# Tuning a minibinder against an Acinetobacter antirepressor domain

The surface this binder covers combines a hydrophobic patch of helical leucines and a methionine with a loop carrying proline and phenylalanine. Lysines, an arginine, a serine and a threonine offer polar partners. It belongs to an Acinetobacter protein containing an antirepressor C-terminal domain.

Target sequence: MSNLITEHINPLSNQEKSSPDFSLSMSAKLLKLSPKVFIELLYRNKFIFKRSKQTAWESYQNIVDREILCHRVINIKHSTGIVVPHLQVRVTLKGLTYFKNRFCS

Starting minibinder, 69 residues: QSVREEMERIARAYENGELGMEEALDALIRFFDSLSPSEREELKRAIEEYLRVNGPNLVLATFYQIQFQ

Backbone model:
């Protein structure tokens, strides 16, 4: 009885499925580029940046807004036991197609 | 010879949770790289048929779009 009502009002049935994203390394492999070349292309063309020499790559917000790149939150456990959240830049499926057409065609 | 069989093995391993998406894509990339041009065309057709018969598979669809589109 309650299941029928829940099924009729289930908001998840109408939500867009999350699309996949890929690491920079896997994206480079799919595009037949070395990771170094791929990262250099992304950096030179203002898709990614670092906040400092010792931080991870991040995407510019306009690139995130275009759904070409995105971020995943990962938790890094330090030897002290402290867990610190970090952003990890990812390539969307739309982004893979975009980079293929721009750099590989 | 066994191009279809290896493609299906990778696709099923992803579908049953044995391989994650990036693991399955990596396996498919390595397999593709080992193939002759004629075997690569055979793989293209095998993927097309698999998707037509069995429905969506995100690993096969992603690889096909990037490699053969």
């Amino acid at each position: 009885m309650s299941n029928l009502i829940t099924e009729h009002i289930n908001p998840l049935s109408n939500q867009e499925k999350s699309s996949p994203d890929f690491s920079l390394s896997m994206s480079a492999k799919l595009l037949k580029l070395s990771p170094k070349v791929f990262i250099e292309l992304l950096y030179r063309n203002k898709f990614i940046f670092k906040r400092s020499k010792q931080t991870a790559w991040e995407s510019y917000q306009n690139i995130v807004d275009r759904e070409i790149l995105c971020h995943r939150v990962i938790n890094i456990k330090h030897s002290t036991g402290i867990v610190v959240p970090h952003l990890q830049v990812r390539v969307t499926l739309k982004g893979l197609t975009y980079f293929k057409n721009r750099f590989c065609s | 010879q066994s191009v279809r069989e290896e493609m299906e093995r990778i696709a099923r391993a992803y579908e049953n949770g044995e391989l994650g998406m990036e693991e399955a894509l990596d396996a498919l990339i390595r397999f593709f790289d080992s193939l002759s041009p004629s075997e690569r065309e055979e793989l293209k057709r095998a993927i097309e048929e698999y998707l037509r018969v069995n429905g969506p598979n995100l690993v096969l669809a992603t690889f096909y779009q990037i490699q053969f589109q």

The binder engages mainly through its second and fourth helices. Every structure and binding effect described here is computed, not measured. Each trial mutates the current lead, meaning the best design so far, beginning with the sequence above.

## Trial 1: Glu22Asp/Ile66Asp

Binder Glu22, in helix 2, hydrogen-bonds to the side chain and backbone of target Ser23, rests against Met26 and forms a salt bridge with Arg90. Binder Ile66, in helix 4, contacts target Leu30 and Leu96, and its backbone bonds to Lys100. Both become aspartate.

Predicted affinity decreases, so the starting design stays. The binder docks differently, with Asp22 meeting target Lys50 and Trp57, and Asp66 meeting target Arg72, Gln88 and Arg90. Shortening one side chain and charging the other could each upset the original fit, and their effects cannot be separated.

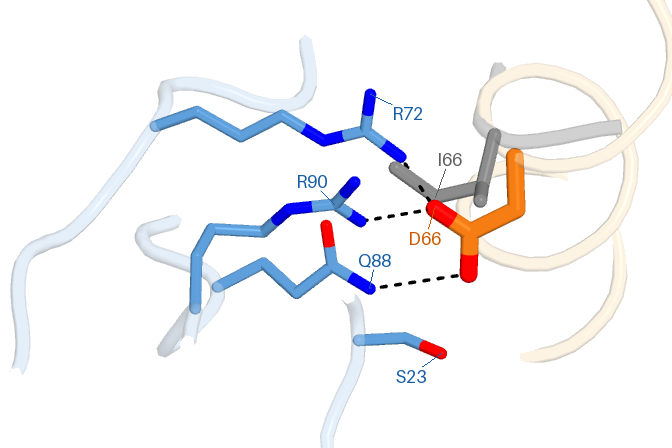
Ile66Asp near target Ser23, Arg72, Gln88 and Arg90, with the old binder overlaid on the new pose (old side chain gray, new orange, target residues blue). Only one of the repeated predictions is pictured each time, with dashes for its possible hydrogen bonds; the description keeps to bonds found in a majority of the models.

## Trial 2: Gln67Ile

Isoleucine replaces binder Gln67, a helix 4 residue that only grazes target Leu30 and Lys32.

The mutation is expected to enhance affinity and enters the current lead. Ile67 touches the same residues just as lightly, so the contacts do not explain the gain.

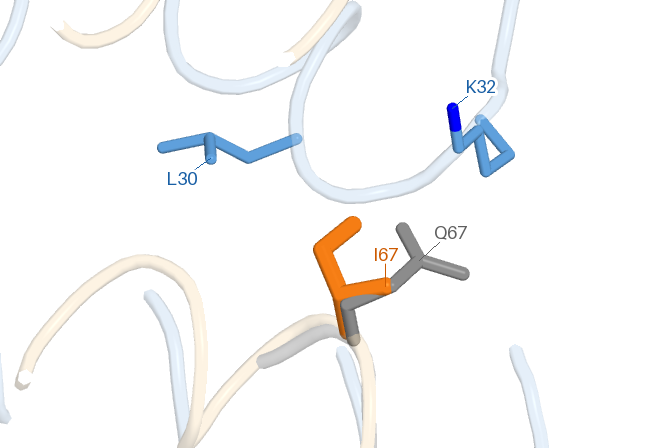
Gln67Ile beside target Leu30 and Lys32, with the old binder overlaid on the new pose.

## Trial 3: Ile67Met

The binder's new Ile67, at the fringe of target Leu30 and Lys32, becomes methionine.

This is expected to hurt, and isoleucine stays. Met67 actually lies more fully against both target residues. Ordering its flexible chain may cost more than the added contact returns.

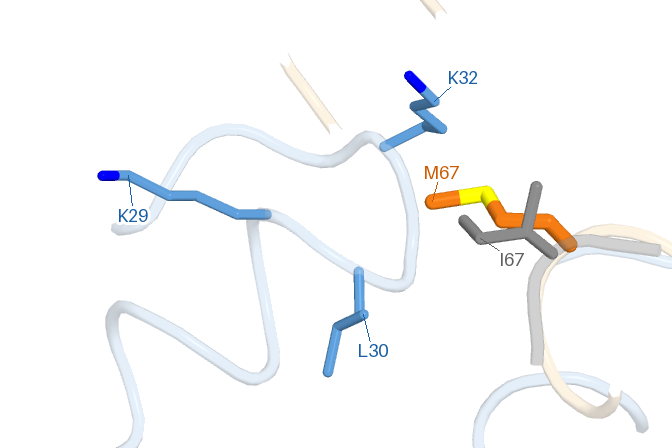
Ile67Met with target Lys29, Leu30 and Lys32.

## Trial 4: Glu22Phe

Phenylalanine takes the place of binder Glu22, which links helix 2 to target Ser23, Met26 and Arg90.

Predicted affinity decreases sharply, and the current lead keeps glutamate. The variant cannot be placed reliably on the target, so there are no new contacts to interpret. A phenyl ring cannot reproduce the hydrogen bonds or the salt bridge, which probably accounts for the loss.

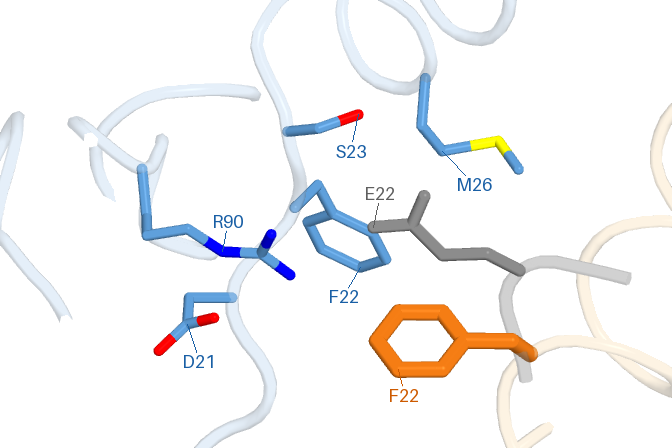
Glu22Phe with target Asp21, Phe22, Ser23, Met26 and Arg90.

## Trial 5: Leu58Ile

Binder Leu58, in helix 4, contacts target Pro20 in the starting model but merely brushes target Glu16 in the current lead. It is exchanged for its isomer, isoleucine.

Predicted affinity increases, and the mutation is carried forward. Ile58 settles against target Pro20. Branching closer to the backbone probably presents its hydrocarbon surface better to the proline ring.

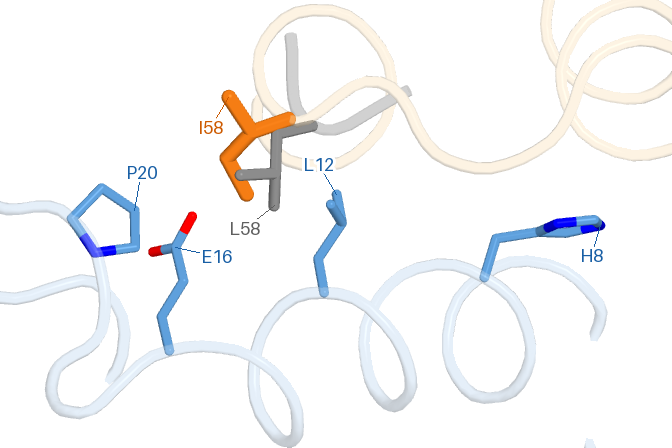
Leu58Ile with target His8, Leu12, Glu16 and Pro20.

## Trial 6: Thr62Ile

One turn further along helix 4, binder Thr62 rests against target Phe22. Isoleucine keeps its branching but removes the hydroxyl and adds bulk.

The swap is expected to reduce affinity greatly and is dropped. Ile62 still meets target Phe22, but binder Ile58 loses its contact with target Pro20. The larger side chain may prop this part of the helix away from the target loop.

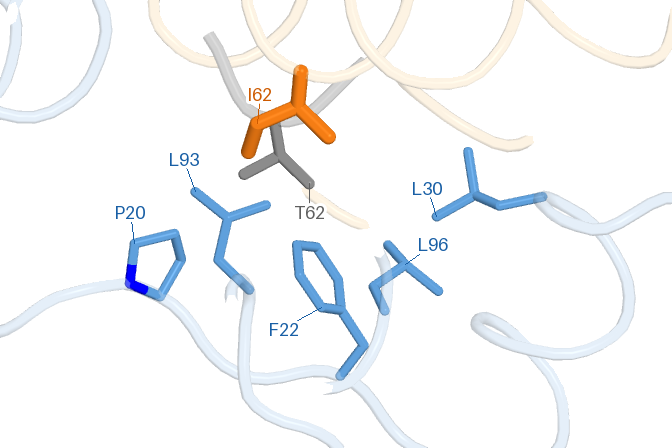
Thr62Ile among target Pro20, Phe22, Leu30, Leu93 and Leu96.

## Trial 7: Gln65Phe

Binder Gln65, in helix 4, hydrogen-bonds to target Thr97 and also has a backbone hydrogen bond to Lys100. Here it becomes phenylalanine.

Predicted affinity is essentially unchanged, so glutamine remains. Phe65 lies against target Thr97 and preserves the backbone bond. Nonpolar contact apparently makes up for the missing side-chain hydrogen bond.

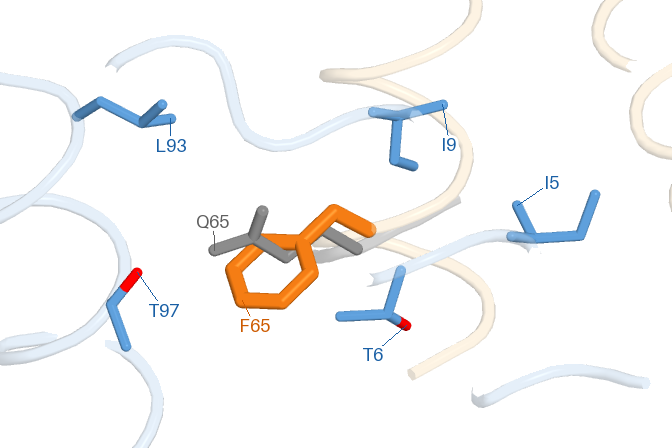
Gln65Phe with target Ile5, Thr6, Ile9, Leu93 and Thr97.

## Trial 8: Glu22Met

Methionine, unbranched and uncharged, replaces binder Glu22, the partner of target Ser23, Met26 and Arg90.

This is expected to hurt badly, and the current lead stands. No dependable binding pose emerges. Because methionine is fairly close to glutamate in size, the result suggests that the carboxylate matters more than simply filling the space beside target Met26.

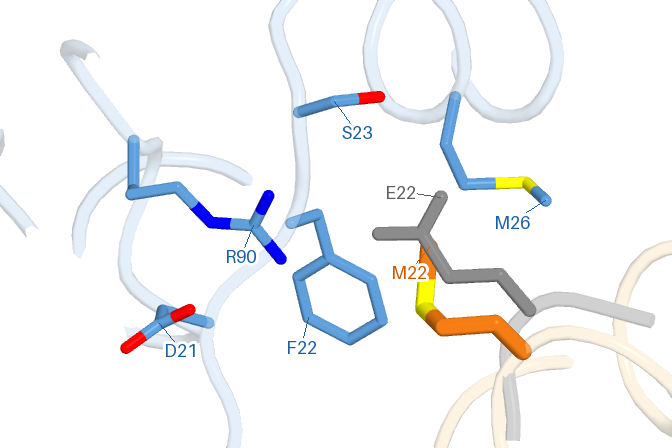
Glu22Met beside target Asp21, Phe22, Ser23, Met26 and Arg90.

## Trial 9: Phe32Gln

Binder Phe32, in helix 2, leans on target Lys32. The mutation trades its aromatic ring for the amide of glutamine.

Little effect on affinity is expected, and the mutation is not retained. Gln32 hydrogen-bonds to the same lysine. Lysine offers both a hydrocarbon stem and a charged tip, and engaging either seems about equally useful here.

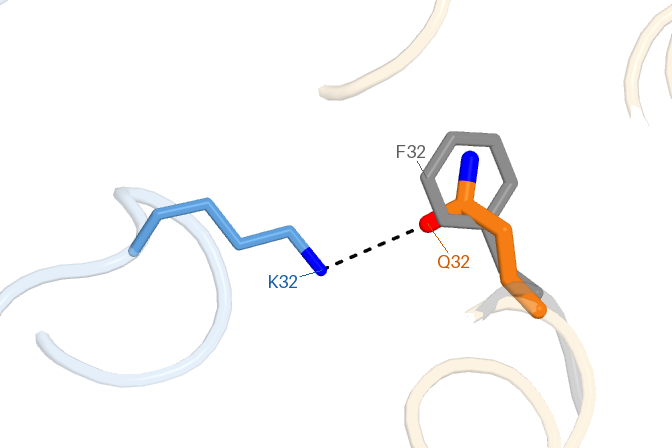
Phe32Gln next to target Lys32.

## Trial 10: Pro56Ile

Pro56 sits in the binder loop leading into helix 4 and touches target Leu12. It is changed to isoleucine.

Predicted affinity holds roughly steady, leaving the current lead as it is. Ile56 contacts target His8 instead. One peripheral contact has probably been exchanged for another of similar value.

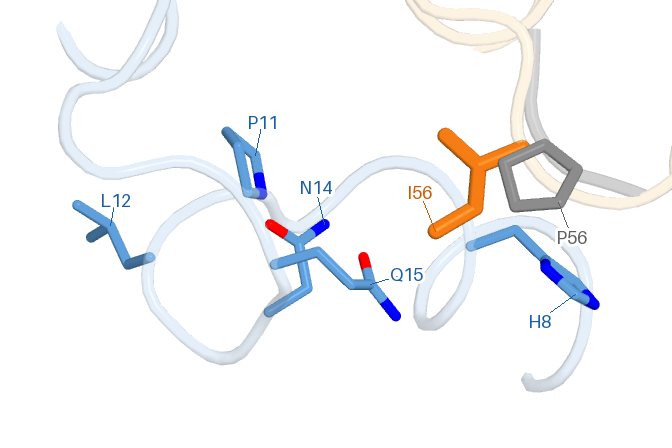
Pro56Ile with target His8, Pro11, Leu12, Asn14 and Gln15.

## Trial 11: Glu22Trp

Binder Glu22, with its polar links to target Ser23 and Arg90 and its contact with Met26, becomes tryptophan.

A large decrease in predicted affinity follows, and glutamate is kept. The variant's position on the target is too uncertain to read. The indole can donate a hydrogen bond, but like phenylalanine and methionine it lacks the negatively charged acceptor this site appears to need.

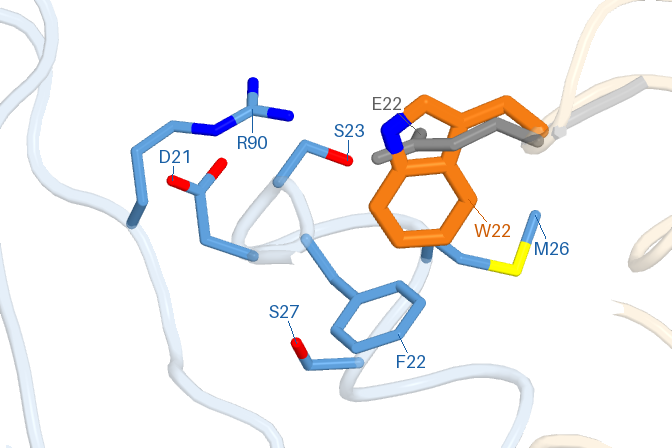
Glu22Trp overlaid on the earlier design's pose, with target Asp21, Phe22, Ser23, Met26, Ser27 and Arg90.

## Trial 12: Glu48Asn

Binder Glu48 lies in helix 3 and has no consistent contact with the target. Asparagine shortens the side chain and removes its charge.

The mutation is expected neither to help nor to hurt, and it is left out. Asn48 just skims target Leu4. This position is probably too far from the main interface to contribute much.

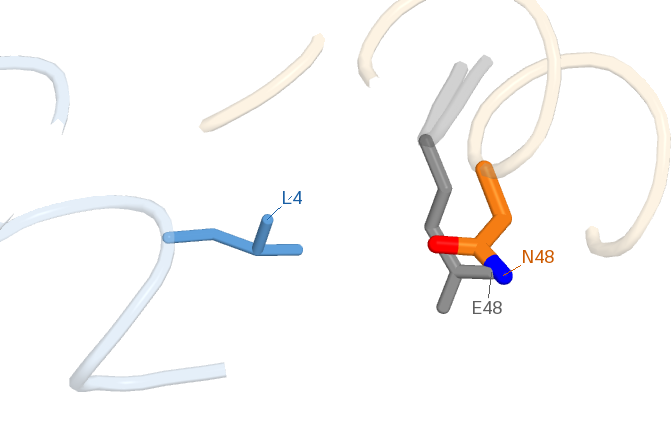
Glu48Asn near target Leu4.

## Trial 13: Met21Glu/Ala61Ser

Binder Met21, in helix 2, covers target Pro20 and Phe22, while binder Ala61, in helix 4, makes glancing contact with target Ile5. They become glutamate and serine, respectively.

Together they leave predicted affinity about where it was, and neither is adopted. Glu21 keeps the contact with target Phe22 but not Pro20, and Ser61 has no lasting partner. Glutamate's methylene groups may stand in for part of methionine, although the pairing hides each mutation's own effect.

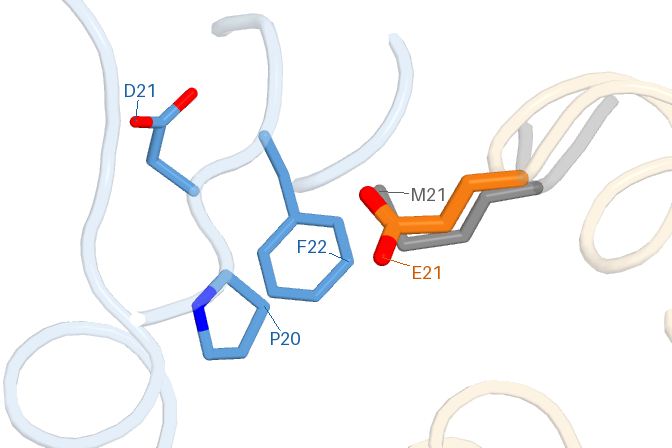
Met21Glu beside target Pro20, Asp21 and Phe22.

## Trial 14: Ile29Asp

Aspartate replaces binder Ile29, which sits in helix 2 against target Lys29 and Leu30.

This is expected to reduce affinity severely, so isoleucine stays. Asp29 gives up those contacts for a salt bridge with target Lys32, and binder Phe63 now meets target Leu30. The new ion pair probably cannot repay the cost of losing hydrophobic cover and putting a charge beside a leucine.

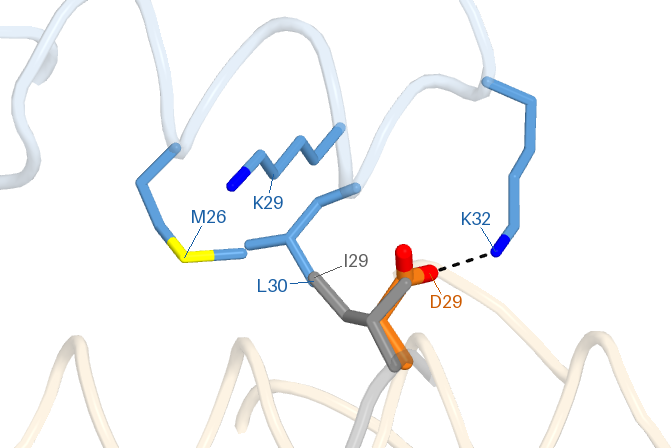
Ile29Asp with target Met26, Lys29, Leu30 and Lys32.

## Trial 15: Asn57Tyr/Ile67Val

Asn57, a binder loop residue without a regular target partner, becomes tyrosine. Binder Ile67, lightly touching target Leu30 and Lys32, becomes valine.

Predicted affinity decreases, and both mutations are discarded. Tyr57 finds no partner either, while Val67 grazes only target Leu30. The shorter reach at position 67 or an altered loop conformation could be responsible, but such small contact changes do not settle it.

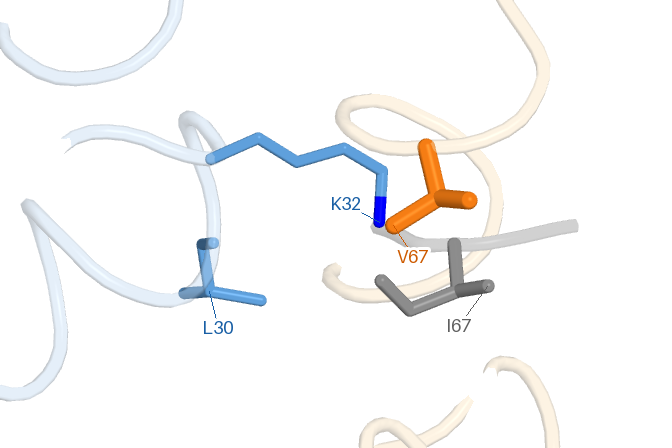
Ile67Val near target Leu30 and Lys32.

## Trial 16: Gln65Arg/Ile66Phe

Neighbours in helix 4 change together. Binder Gln65, hydrogen-bonded to target Thr97, becomes arginine, and binder Ile66, resting on target Leu30 and Leu96, becomes phenylalanine. Both old residues have backbone hydrogen bonds to target Lys100.

The pair is expected to enhance affinity and joins the current lead. Arg65 preserves glutamine's bonds. Phe66 loses its backbone bond but spreads across target Leu30, Leu93, Leu96, Thr97 and Lys100.

The pose also shifts. Binder Ile29 moves from target Leu30 to Met26, binder Ile67 gains a backbone hydrogen bond to target Lys32, and binder Asp33 loses its salt bridge to that lysine. Fuller coverage of the leucine patch is a plausible reason for the gain, though neither mutation is tested alone.

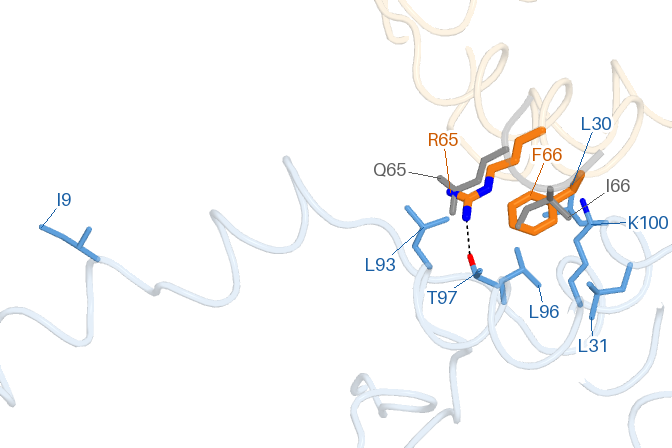
Gln65Arg/Ile66Phe with target Ile9, Leu30, Leu31, Leu93, Leu96, Thr97 and Lys100.

## Trial 17: Arg65Leu/Phe66Ser

Binder Arg65, bonded to target Thr97 and Lys100, becomes leucine. Binder Phe66, lying across the target patch around Leu30, Leu93 and Leu96, becomes serine.

Predicted affinity decreases steeply, so arginine and phenylalanine remain. Leu65 contacts target Ile9 and has no hydrogen bond to Thr97, while Ser66 reaches only Leu30 among the target leucines. Both have backbone bonds to target Lys100, and binder Ile67 now presses on target Lys32. A small polar serine probably leaves the patch poorly covered, although the change at position 65 may contribute too.

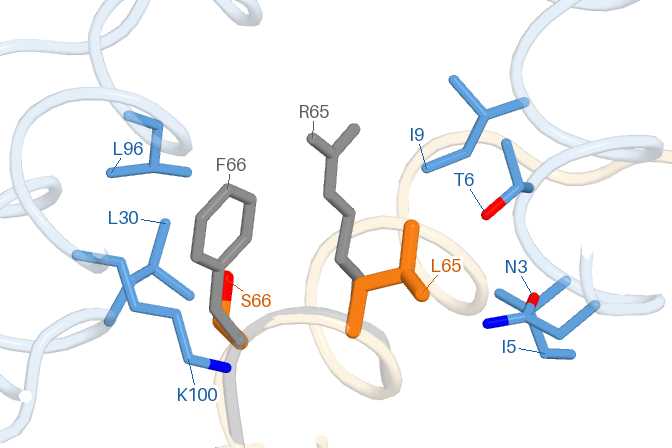
Arg65Leu/Phe66Ser with target residues including Ile9, Leu30, Leu96 and Lys100, the old binder overlaid on the new pose.

## Trial 18: Met21Ala

Binder Met21, which lies over target Pro20 and Phe22, is changed to alanine.

The mutation is expected to hurt and is not kept. Ala21 makes no sustained target contact. Binder Arg65 settles against target Thr97, but binder Thr62 loses target Phe22 and binder Phe66 loses target Leu93. Since the Glu21 variant still reaches Phe22 and holds its predicted affinity, side-chain length here may help seat the wider interface.

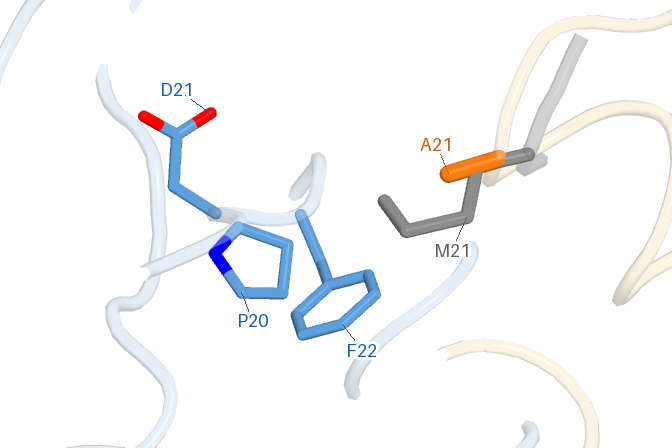
Met21Ala beside target Pro20, Asp21 and Phe22.

## The final design

The best design is the one from trial 16, carrying Leu58Ile/Gln65Arg/Ile66Phe/Gln67Ile. Its predicted affinity is far higher than that of the start, and its interface is modelled with confidence.

Final sequence: QSVREEMERIARAYENGELGMEEALDALIRFFDSLSPSEREELKRAIEEYLRVNGPNIVLATFYRFIFQ

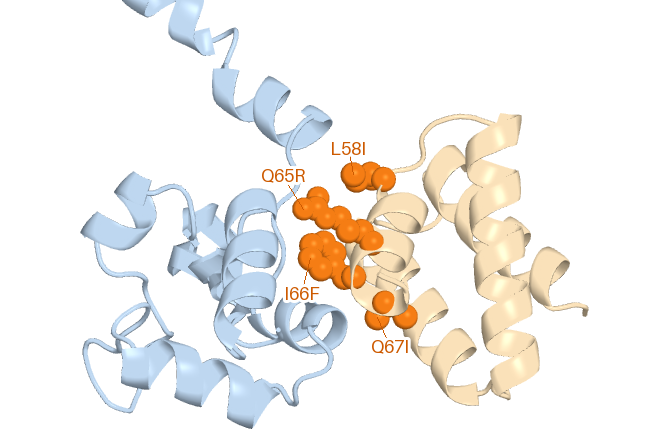
The whole final complex, with the target pale blue, the binder pale orange and the side chains that differ from the start as orange spheres.

## What this target wants from a binder

On helix 2, the predictions strongly favor glutamate at binder position 22, facing target Ser23 and Arg90. Around it they favor a long side chain at 21 to reach target Phe22, and a hydrophobic one at 29 against target Met26 and Lys29. Binder Leu25, on target Phe22, Met26 and Leu30, and binder Asp26, paired with target Lys29, also carry the modelled interface, although neither is varied.

On helix 4, they favor isoleucine at 58 against target Pro20, a compact threonine at 62 and isoleucine at 67. Phenylalanine at 66, covering the target's leucines, is favored in combination with arginine at 65, which bonds to target Thr97. Binder positions 32, 48 and 56 seem indifferent to the substitutions tried.

The predictions argue against hydrophobic replacements for binder Glu22, aspartate at 29, alanine at 21, extra bulk at 62 and methionine at 67. Small polar or acidic residues at 66 also look unfavorable, though that evidence comes only from paired mutations. Despite the target's many positive charges, the variants that trade hydrophobic contact for new salt bridges have lower predicted affinity.